User: Which surface of this KOW domain-containing RNA-binding protein from Pumilibacter does the nanobody cover?
Target: MCYNKMYAFEFPGVGQAAQSRMGHDKGRIYLIAAVVGKDFVLLTDGDKRPLAKLKTKRVKHLKPLGESEQAKTAFASGGLTDSAVRKILKEFSGNAKN
Starting nanobody: QVQLQESGGGLVQAGGSLRLSCAASGNLSNVIFMGWYRQAPGKEREFVASIDRDGDTLYADSVKGRFTISRDNAKNTVYLQMNSLKPEDTAVYYCAVLLRTNIRRLTFKIYWGQGTQVTVSS

In silico complex, binder last:
């Protein structure tokens, strides 16, 4: 089955930043490391949820914050580090209020 | 390769309870979460509940407060305690395990069980 239109969704997508709307981590900011079906994403903040310990979250419990081409490229190449995740996410701190 | 064995399904009256079990075996080195999905006739498979490596749980809105997912790490077994069952809970319930398939690349695969029928009569 082709999901070209759904995969071209503005949200969610790998390399996007998002803020939790609900749960113990409400307000926390993550990068999306993977999209699982239509309902879930795997998240990392490079800190409490490093790349080795991705957090599962429902798409509907997230507020989109934007995209990072740096993150998209790094996820594709497999070269992303936890420190790079933290650095990228700092760029989205101001967007958390949108 | 991962193998999943569900059990605990059956017929129950509305308001009753059932407990599903799913034993996982094989290469489980990089499990992201274990969980349950369900599929009623003529409907798409839908998420029910999941539990990750830290024990954090997620529930579909339709089951929250009635269903509880838990895990026995020693047995690689996940359980779904289903209370206050309603006829709309009738479905085939599938165990699911999401694995990270490559430590250097962020690639993933979902493994599915064979399913166990849950029927809730009014």

Advisor: It covers strands bearing Val36, Phe40, Leu42 and Thr56, nearby loops rich in lysine and arginine, and the helix residue Phe75. All structures and effects here are computed, not measured by experiment. Numbering is sequential along each chain, not an antibody scheme. Mutations are always in the nanobody, and each mutant is compared with the parent sequence, the best design so far.

User: Ile110 in CDR3 grazes the target's Val36. Should I110R be considered a gain-of-binding mutant?

Advisor: No, it is predicted to be neutral, so the parent sequence stays. Arginine only brushes target Val36 and Gly37, suggesting a peripheral position, while the binder's Leu98 loses contact with target Leu42.

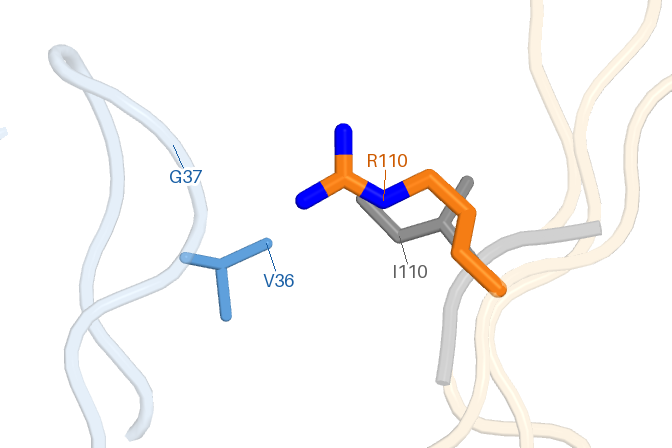
I110R beside target Val36 and Gly37, with the old side chain gray, the new one orange and target residues blue. Throughout, dashed lines are the polar contacts of just the one model drawn; the description keeps to bonds found in a majority of the models.

User: Arg53 in CDR2 has no lasting contact. True or false: R53K would favor binding.

Advisor: False; predicted binding is essentially unaffected. Lysine keeps the charge and likewise finds no partner.

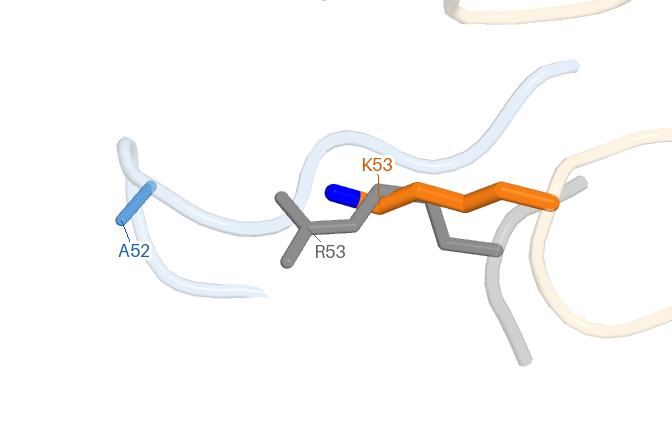
R53K near target Ala52.

User: Leu106 in CDR3 rests against target Ala33 and Phe75. Is L106W expected to enhance or reduce affinity?

Advisor: It is expected to reduce it. The mutant has no reliable modelled placement, perhaps because tryptophan is too bulky for the space beside the helix.

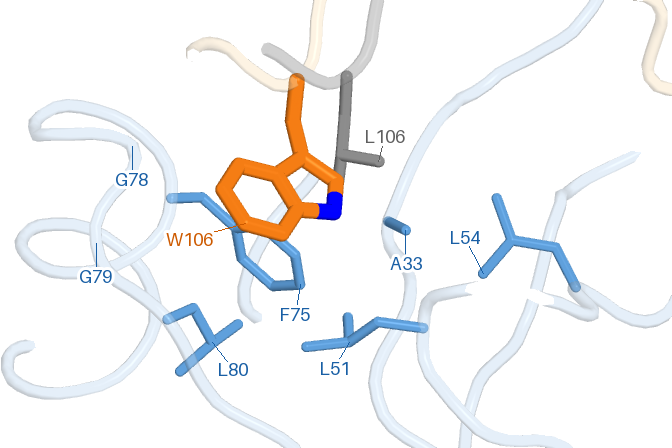
L106W among target Ala33, Leu51, Leu54 and Phe75.

User: Phe33 in CDR1 lies on target Thr56, and Asp56 in CDR2 pairs with target Arg49 and Lys55. In CDR3, Arg100 hydrogen-bonds to the target's Leu51 backbone, while Thr101 is free. Might F33M, D56E, R100V and T101E together bind more poorly?

Advisor: No, predicted binding is similar. Methionine still meets Thr56, Glu56 keeps only the Lys55 salt bridge, and neither Val100 nor Glu101 engages. The binder's Leu106 also leaves target Ala33. These lost contacts may be dispensable, or offset by the added negative charge.

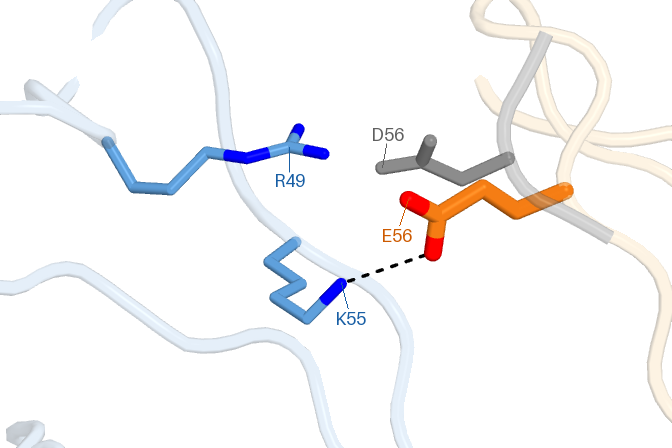
D56E with target Arg49 and Lys55.

User: And R100W, at that hydrogen bond to target Leu51: good idea or bad?

Advisor: Bad, with a predicted drop in binding and an uncertain binding mode. Since the valine mutant tolerates losing the bond, the large rigid ring is the likelier problem.

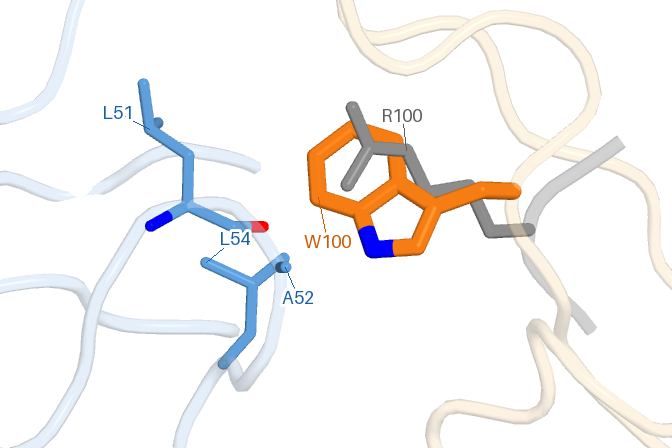
R100W beside target Leu51, Ala52 and Leu54.

User: Phe33 touches target Thr56, and Leu98 in CDR3 touches target Leu42. Does F33N with L98Y gain binding?

Advisor: No, it is predicted to lose binding, and no dependable complex emerges. Asparagine offers less nonpolar surface and tyrosine may crowd the strands, but either could be responsible.

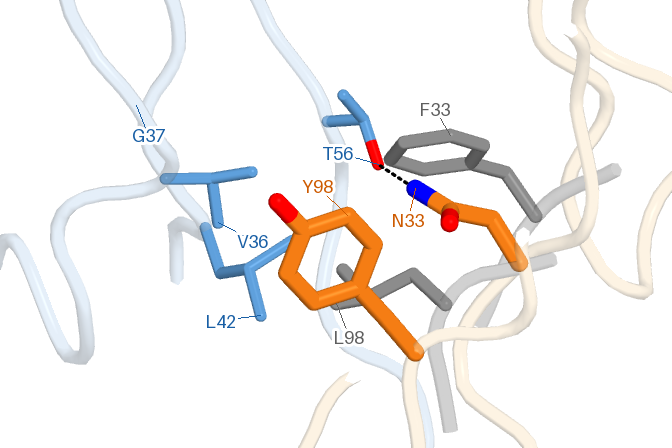
L98Y and F33N with target Val36, Gly37, Leu42 and Thr56.

User: Asp54 in CDR2 forms salt bridges with target Arg49 and Lys53. True or false: D54Q would favor binding.

Advisor: False; computed binding barely changes. Glutamine leans on Arg49 without pairing charges, and the binder's Glu44 loses its bridge to target Lys38. These bridges probably contribute little individually.

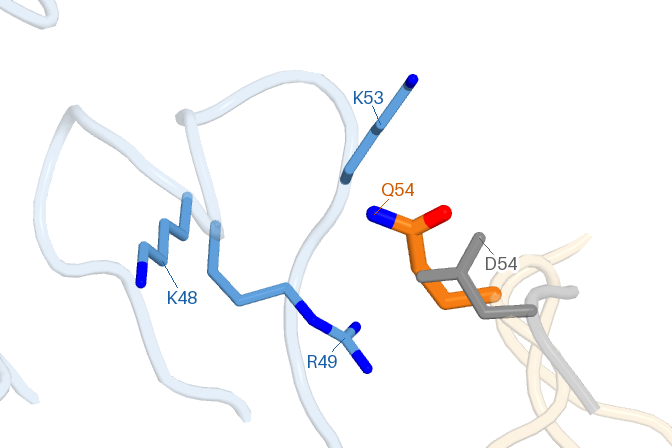
D54Q near target Lys48, Arg49 and Lys53.

User: Leu58 in CDR2 sits on target Phe40, Thr56 and Lys57. Phe33 meets target Thr56, Arg105 in CDR3 is unengaged, and Ile110 skims target Val36. Are F33L, L58Y, R105L and I110R together enhancing or reducing?

Advisor: They are expected to be enhancing, and all four enter the parent sequence. Tyr58 lies against target Phe40, Thr56 and Arg58 and hydrogen-bonds to the Thr56 backbone. Leu105 reaches target Gly78, while Leu33 and Arg110 touch only lightly. The binder's Asp52 gains Thr56, and Leu98 leaves Leu42. Tyrosine's ring and hydroxyl plausibly suit this partly polar patch, though its contribution is not isolated.

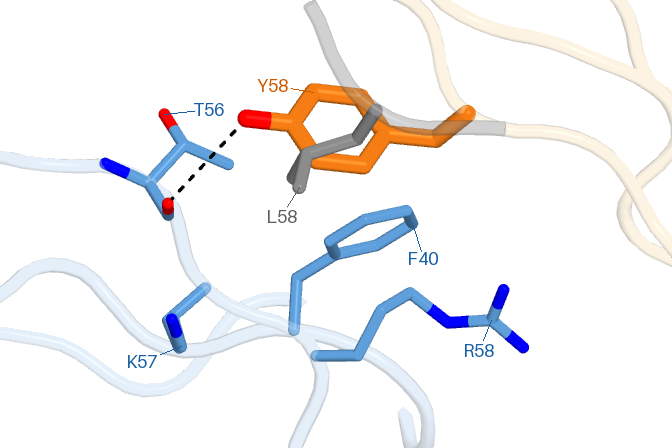
L58Y against target Phe40, Thr56, Lys57 and Arg58.

User: Leu33, Ser50 in CDR2 and Arg53 now brush target Thr56, Phe40 and Ala52, respectively, and Leu106 contacts Phe75. Might L33D, S50R, R53Y and L106M together bind more poorly?

Advisor: No, predicted binding is comparable, and the parent sequence stands. Asp33 hydrogen-bonds to target Thr56, Arg50 rests on Phe40, Tyr53 on Lys53, and Met106 on Ala33 and Phe75. The binder's Asp52 leaves Thr56 and, with Asp54 and Asp56, pairs with target Lys55. The cost of shedding water from charged groups may cancel these gains.

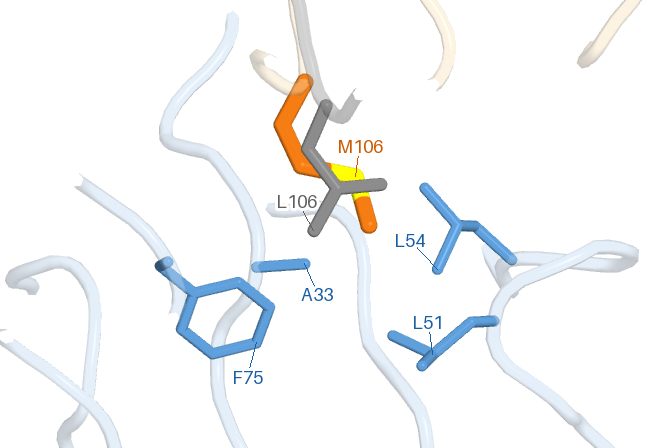
L106M among target Ala33, Leu51, Leu54 and Phe75.

User: Leu33 grazes target Thr56, and Leu98 now rests on target Val36. L33Y with L98H: good idea or bad?

Advisor: Bad; predicted binding falls sharply, and the nanobody cannot be placed reliably. Polar rings may fit poorly where leucines face the strands, though the two effects cannot be separated.

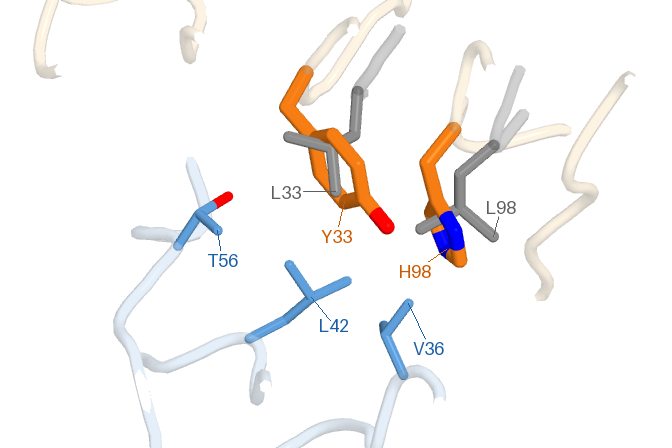
L98H and L33Y with target Val36, Leu42 and Thr56.

User: Neither Thr57 in CDR2 nor Asn102 in CDR3 holds onto the target. Is T57L with N102D a gain-of-binding mutant?

Advisor: Yes, the predicted gain is large, and both join the parent sequence. Neither new residue makes a lasting contact, so contacts do not explain it. Better loop shape or attraction to the positively charged target might contribute.

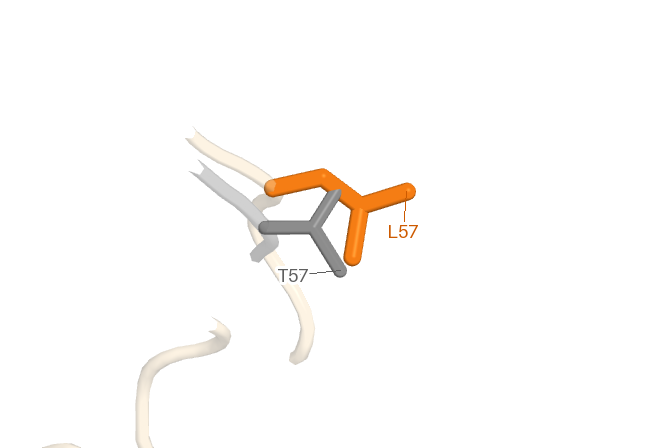
T57L, with no target residue close enough to draw.

User: Ile32 in CDR1 contacts target Leu42, Ser50 skims Phe40, Asp52 in CDR2 meets Thr56, and Tyr58 spans Phe40, Thr56 and Arg58. True or false: I32L, S50N, D52V and Y58H together would favor binding.

Advisor: False; they are predicted to disfavor it strongly. His58 loses Thr56 and its backbone hydrogen bond, and Leu32 hardly reaches Leu42, although Asn50 meets Phe40 and Val52 keeps Thr56. The binder's Leu98 regains Leu42, but Leu33 loses Phe40 and Thr56, framework Phe47 loses Asp39, and Lys64 approaches the like-charged target Arg58. Looser packing and repulsion probably both matter.

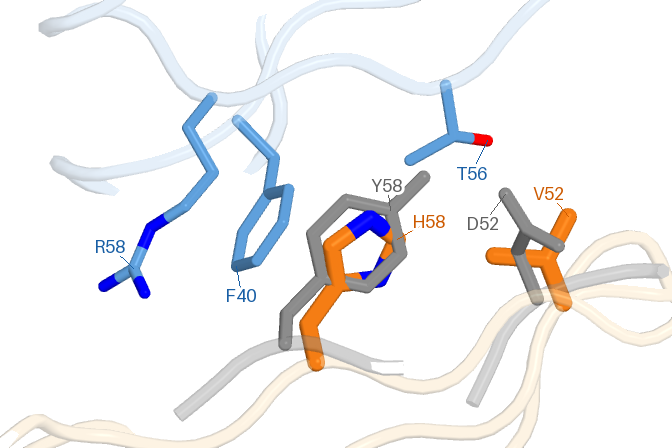
Y58H and D52V with target Phe40, Thr56 and Arg58.

User: Ile32 lies on target Leu42, Leu33 and Tyr58 share Phe40 and Thr56, and Arg100 bonds to Leu51. Are I32Y, L33K, Y58K and R100S together enhancing or reducing?

Advisor: They are expected to be strongly reducing, with no trustworthy bound arrangement. One plausible cause is placing lysines on a largely nonpolar patch flanked by positive charges.

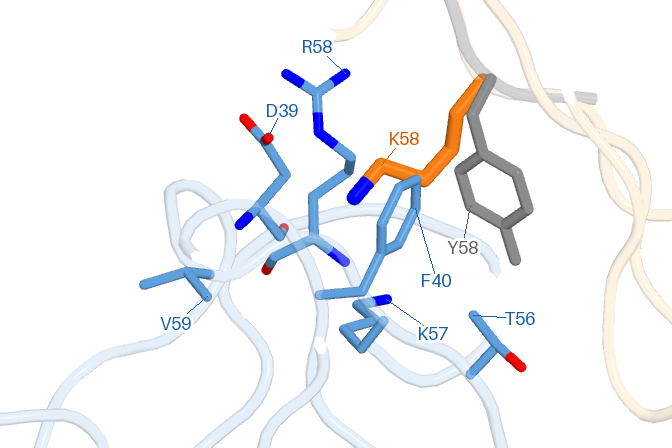
Y58K laid onto the parent sequence's pose, near target Phe40, Thr56, Lys57 and Arg58.

User: Leu99 in CDR3 has no steady partner. Might L99I bind more poorly?

Advisor: No, modelled binding is similar. Isoleucine is chemically close and also stays clear of the target.

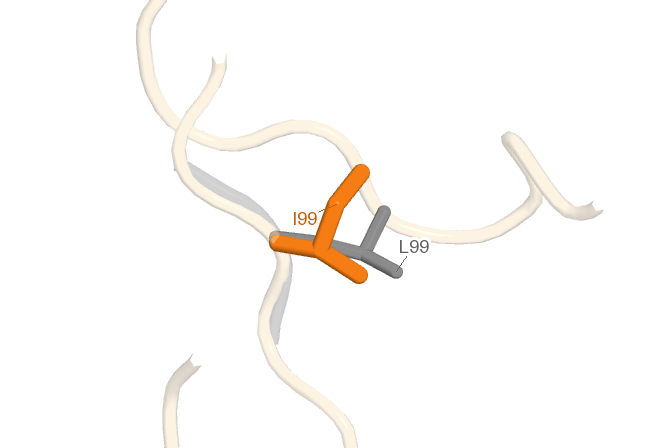
L99I, with no target residue within drawing range.

User: Leu33 covers target Phe40 and Thr56, and Arg100 holds the Leu51 backbone. L33F with R100Q: good idea or bad?

Advisor: Bad; predicted binding drops. Gln100 keeps the hydrogen bond and adds target Leu54, but Phe33 shifts to Val36. The binder's Arg53 and Ile103 gain target Ala52 and Leu51, respectively, while Phe47 loses Asp39 and Arg58, and Glu44 loses Lys38. The nanobody may be tilting off its framework contacts.

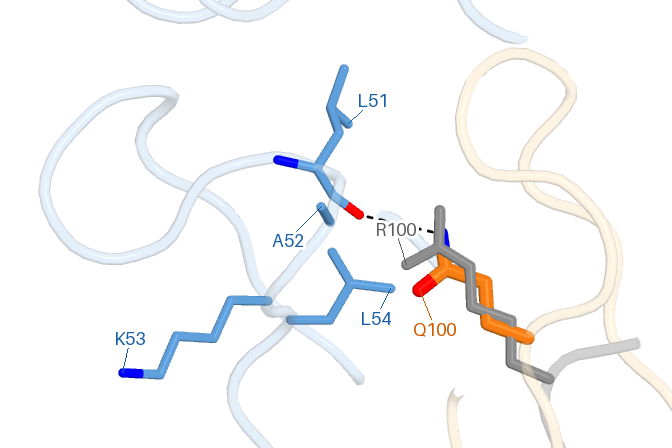
R100Q beside target Leu51, Ala52, Lys53 and Leu54.

User: Arg53 has no persistent contact in the parent sequence. Should R53D count as a gain of binding?

Advisor: Yes, a gain is predicted, and it is carried forward. Aspartate has no steady partner either. Long-range attraction to the target's lysines and arginines is a reasonable inference, consistent with the neutral result for lysine here.

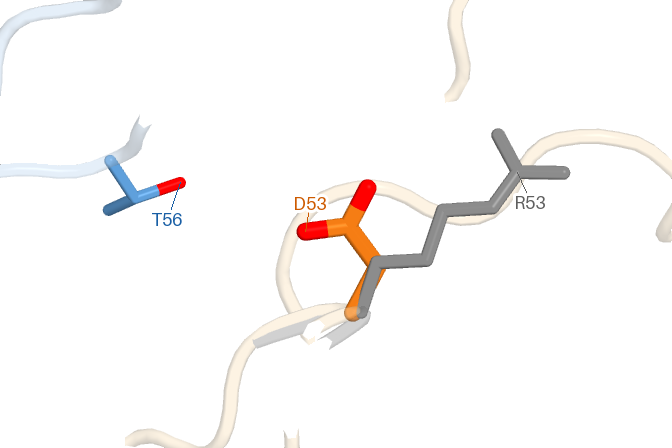
R53D near target Thr56.

User: Tyr58 covers target Phe40, Thr56 and Arg58, and the backbone of Tyr59 in CDR2 bonds to that arginine. In CDR3, Leu98 touches target Val36, and Phe108 contacts Ala34, Leu42 and Leu54. True or false: Y58R, Y59E, L98K and F108R together would favor binding.

Advisor: False; predicted binding is far weaker, and the docking is uncertain. Charges replace side chains that cover nonpolar surface, where burying them is probably costly.

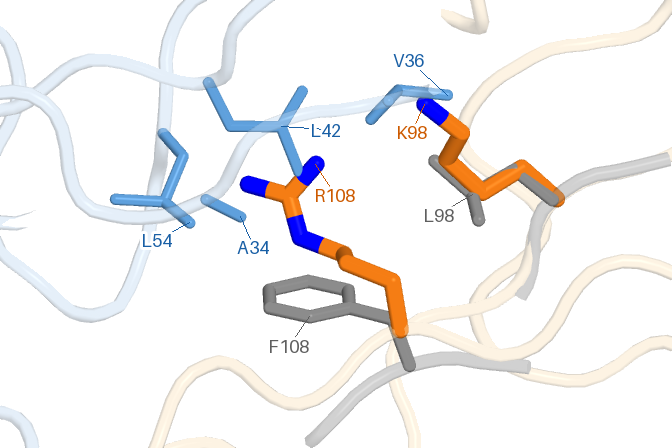
F108R and L98K laid onto the parent sequence's pose, with target Ala34, Val36, Leu42 and Leu54.

User: In CDR3, Arg100 bonds to target Leu51, Thr101 is free, Ile103 rests on Ala52, and Arg110 brushes Val36 and Gly37. Are R100Q, T101R, I103V and R110Q together enhancing or reducing?

Advisor: They are expected to reduce affinity greatly. Gln100 keeps its bond and adds Leu54, Arg101 is unengaged, Val103 retains Ala52, and Gln110 grazes Val36. The binder's Asp52 and Asp54 gain salt bridges to target Lys55, and Asp53 to Arg49, but Tyr58 loses packing against Thr56 and Phe47 against Asp39. That packing may matter more than the bridges.

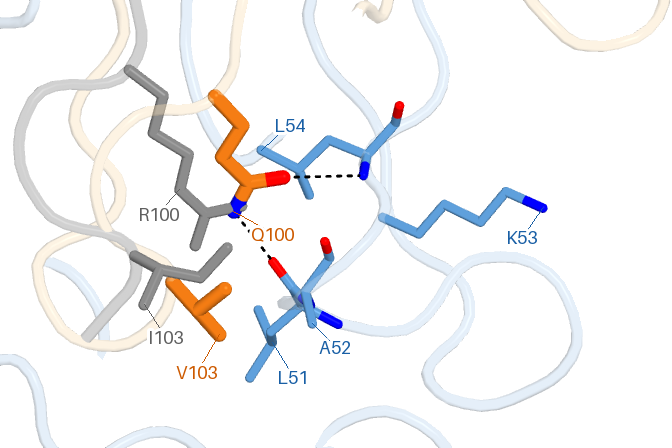
R100Q and I103V beside target Leu51, Ala52, Lys53 and Leu54.

User: Ser50 only just reaches target Phe40. Might S50G bind more poorly?

Advisor: No, predicted binding holds steady, and the parent sequence is unchanged. Glycine gives up a contact that was probably marginal.

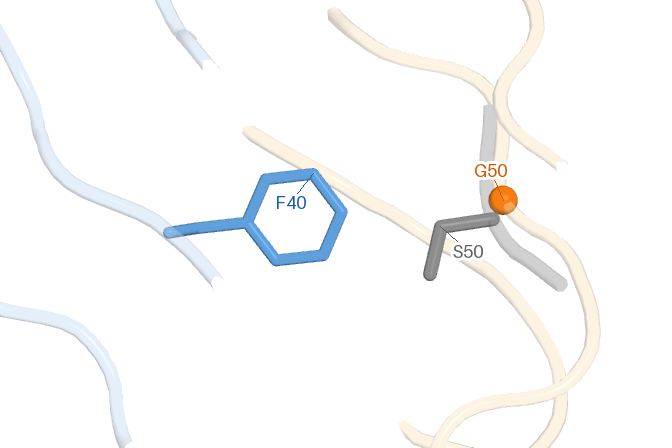
S50G near target Phe40.

User: Which design is best overall, and what does this target want?

Advisor: The best carries F33L, R53D, T57L, L58Y, N102D, R105L and I110R, with a confidently modelled interface and much better predicted binding than the start.
Final nanobody: QVQLQESGGGLVQAGGSLRLSCAASGNLSNVILMGWYRQAPGKEREFVASIDDDGDLYYADSVKGRFTISRDNAKNTVYLQMNSLKPEDTAVYYCAVLLRTDIRLLTFKRYWGQGTQVTVSS

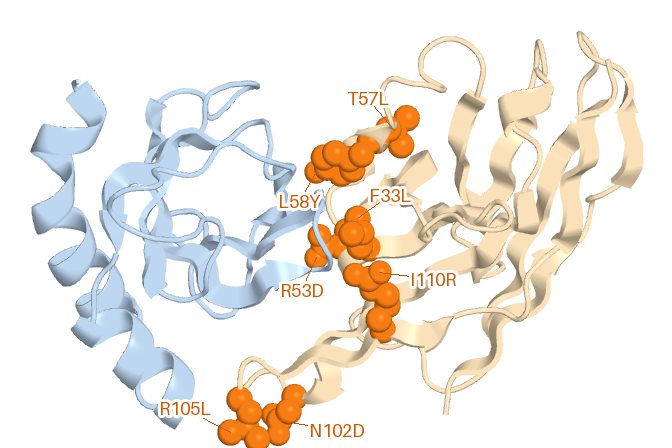
The whole final complex, with the target pale blue, the binder pale orange and side chains that differ from the start as orange spheres.

The predictions favor nonpolar cover across the strands: the binder's Leu33, Phe47 and Tyr58 around target Phe40, Ile32 and Phe108 on Leu42, and Leu98 on Val36. Position 106 suits leucine, or perhaps methionine, against target Phe75. Tyr58 and Arg100 add hydrogen bonds to the target backbone.

Around this core, they favor acidic residues. The binder's Asp54 and Asp61 pair with target Arg49 and Lys60, and Asp53 helps without lasting contact, as the Leu57 and Asp102 pair does. Extra salt bridges alone bring no dependable predicted gain.

They disfavor tryptophan at 100 or 106. Judging only from combined mutations, they also argue against replacing Tyr58, putting polar rings or charge at 98, putting charge at 108, and swapping Arg100 for glutamine.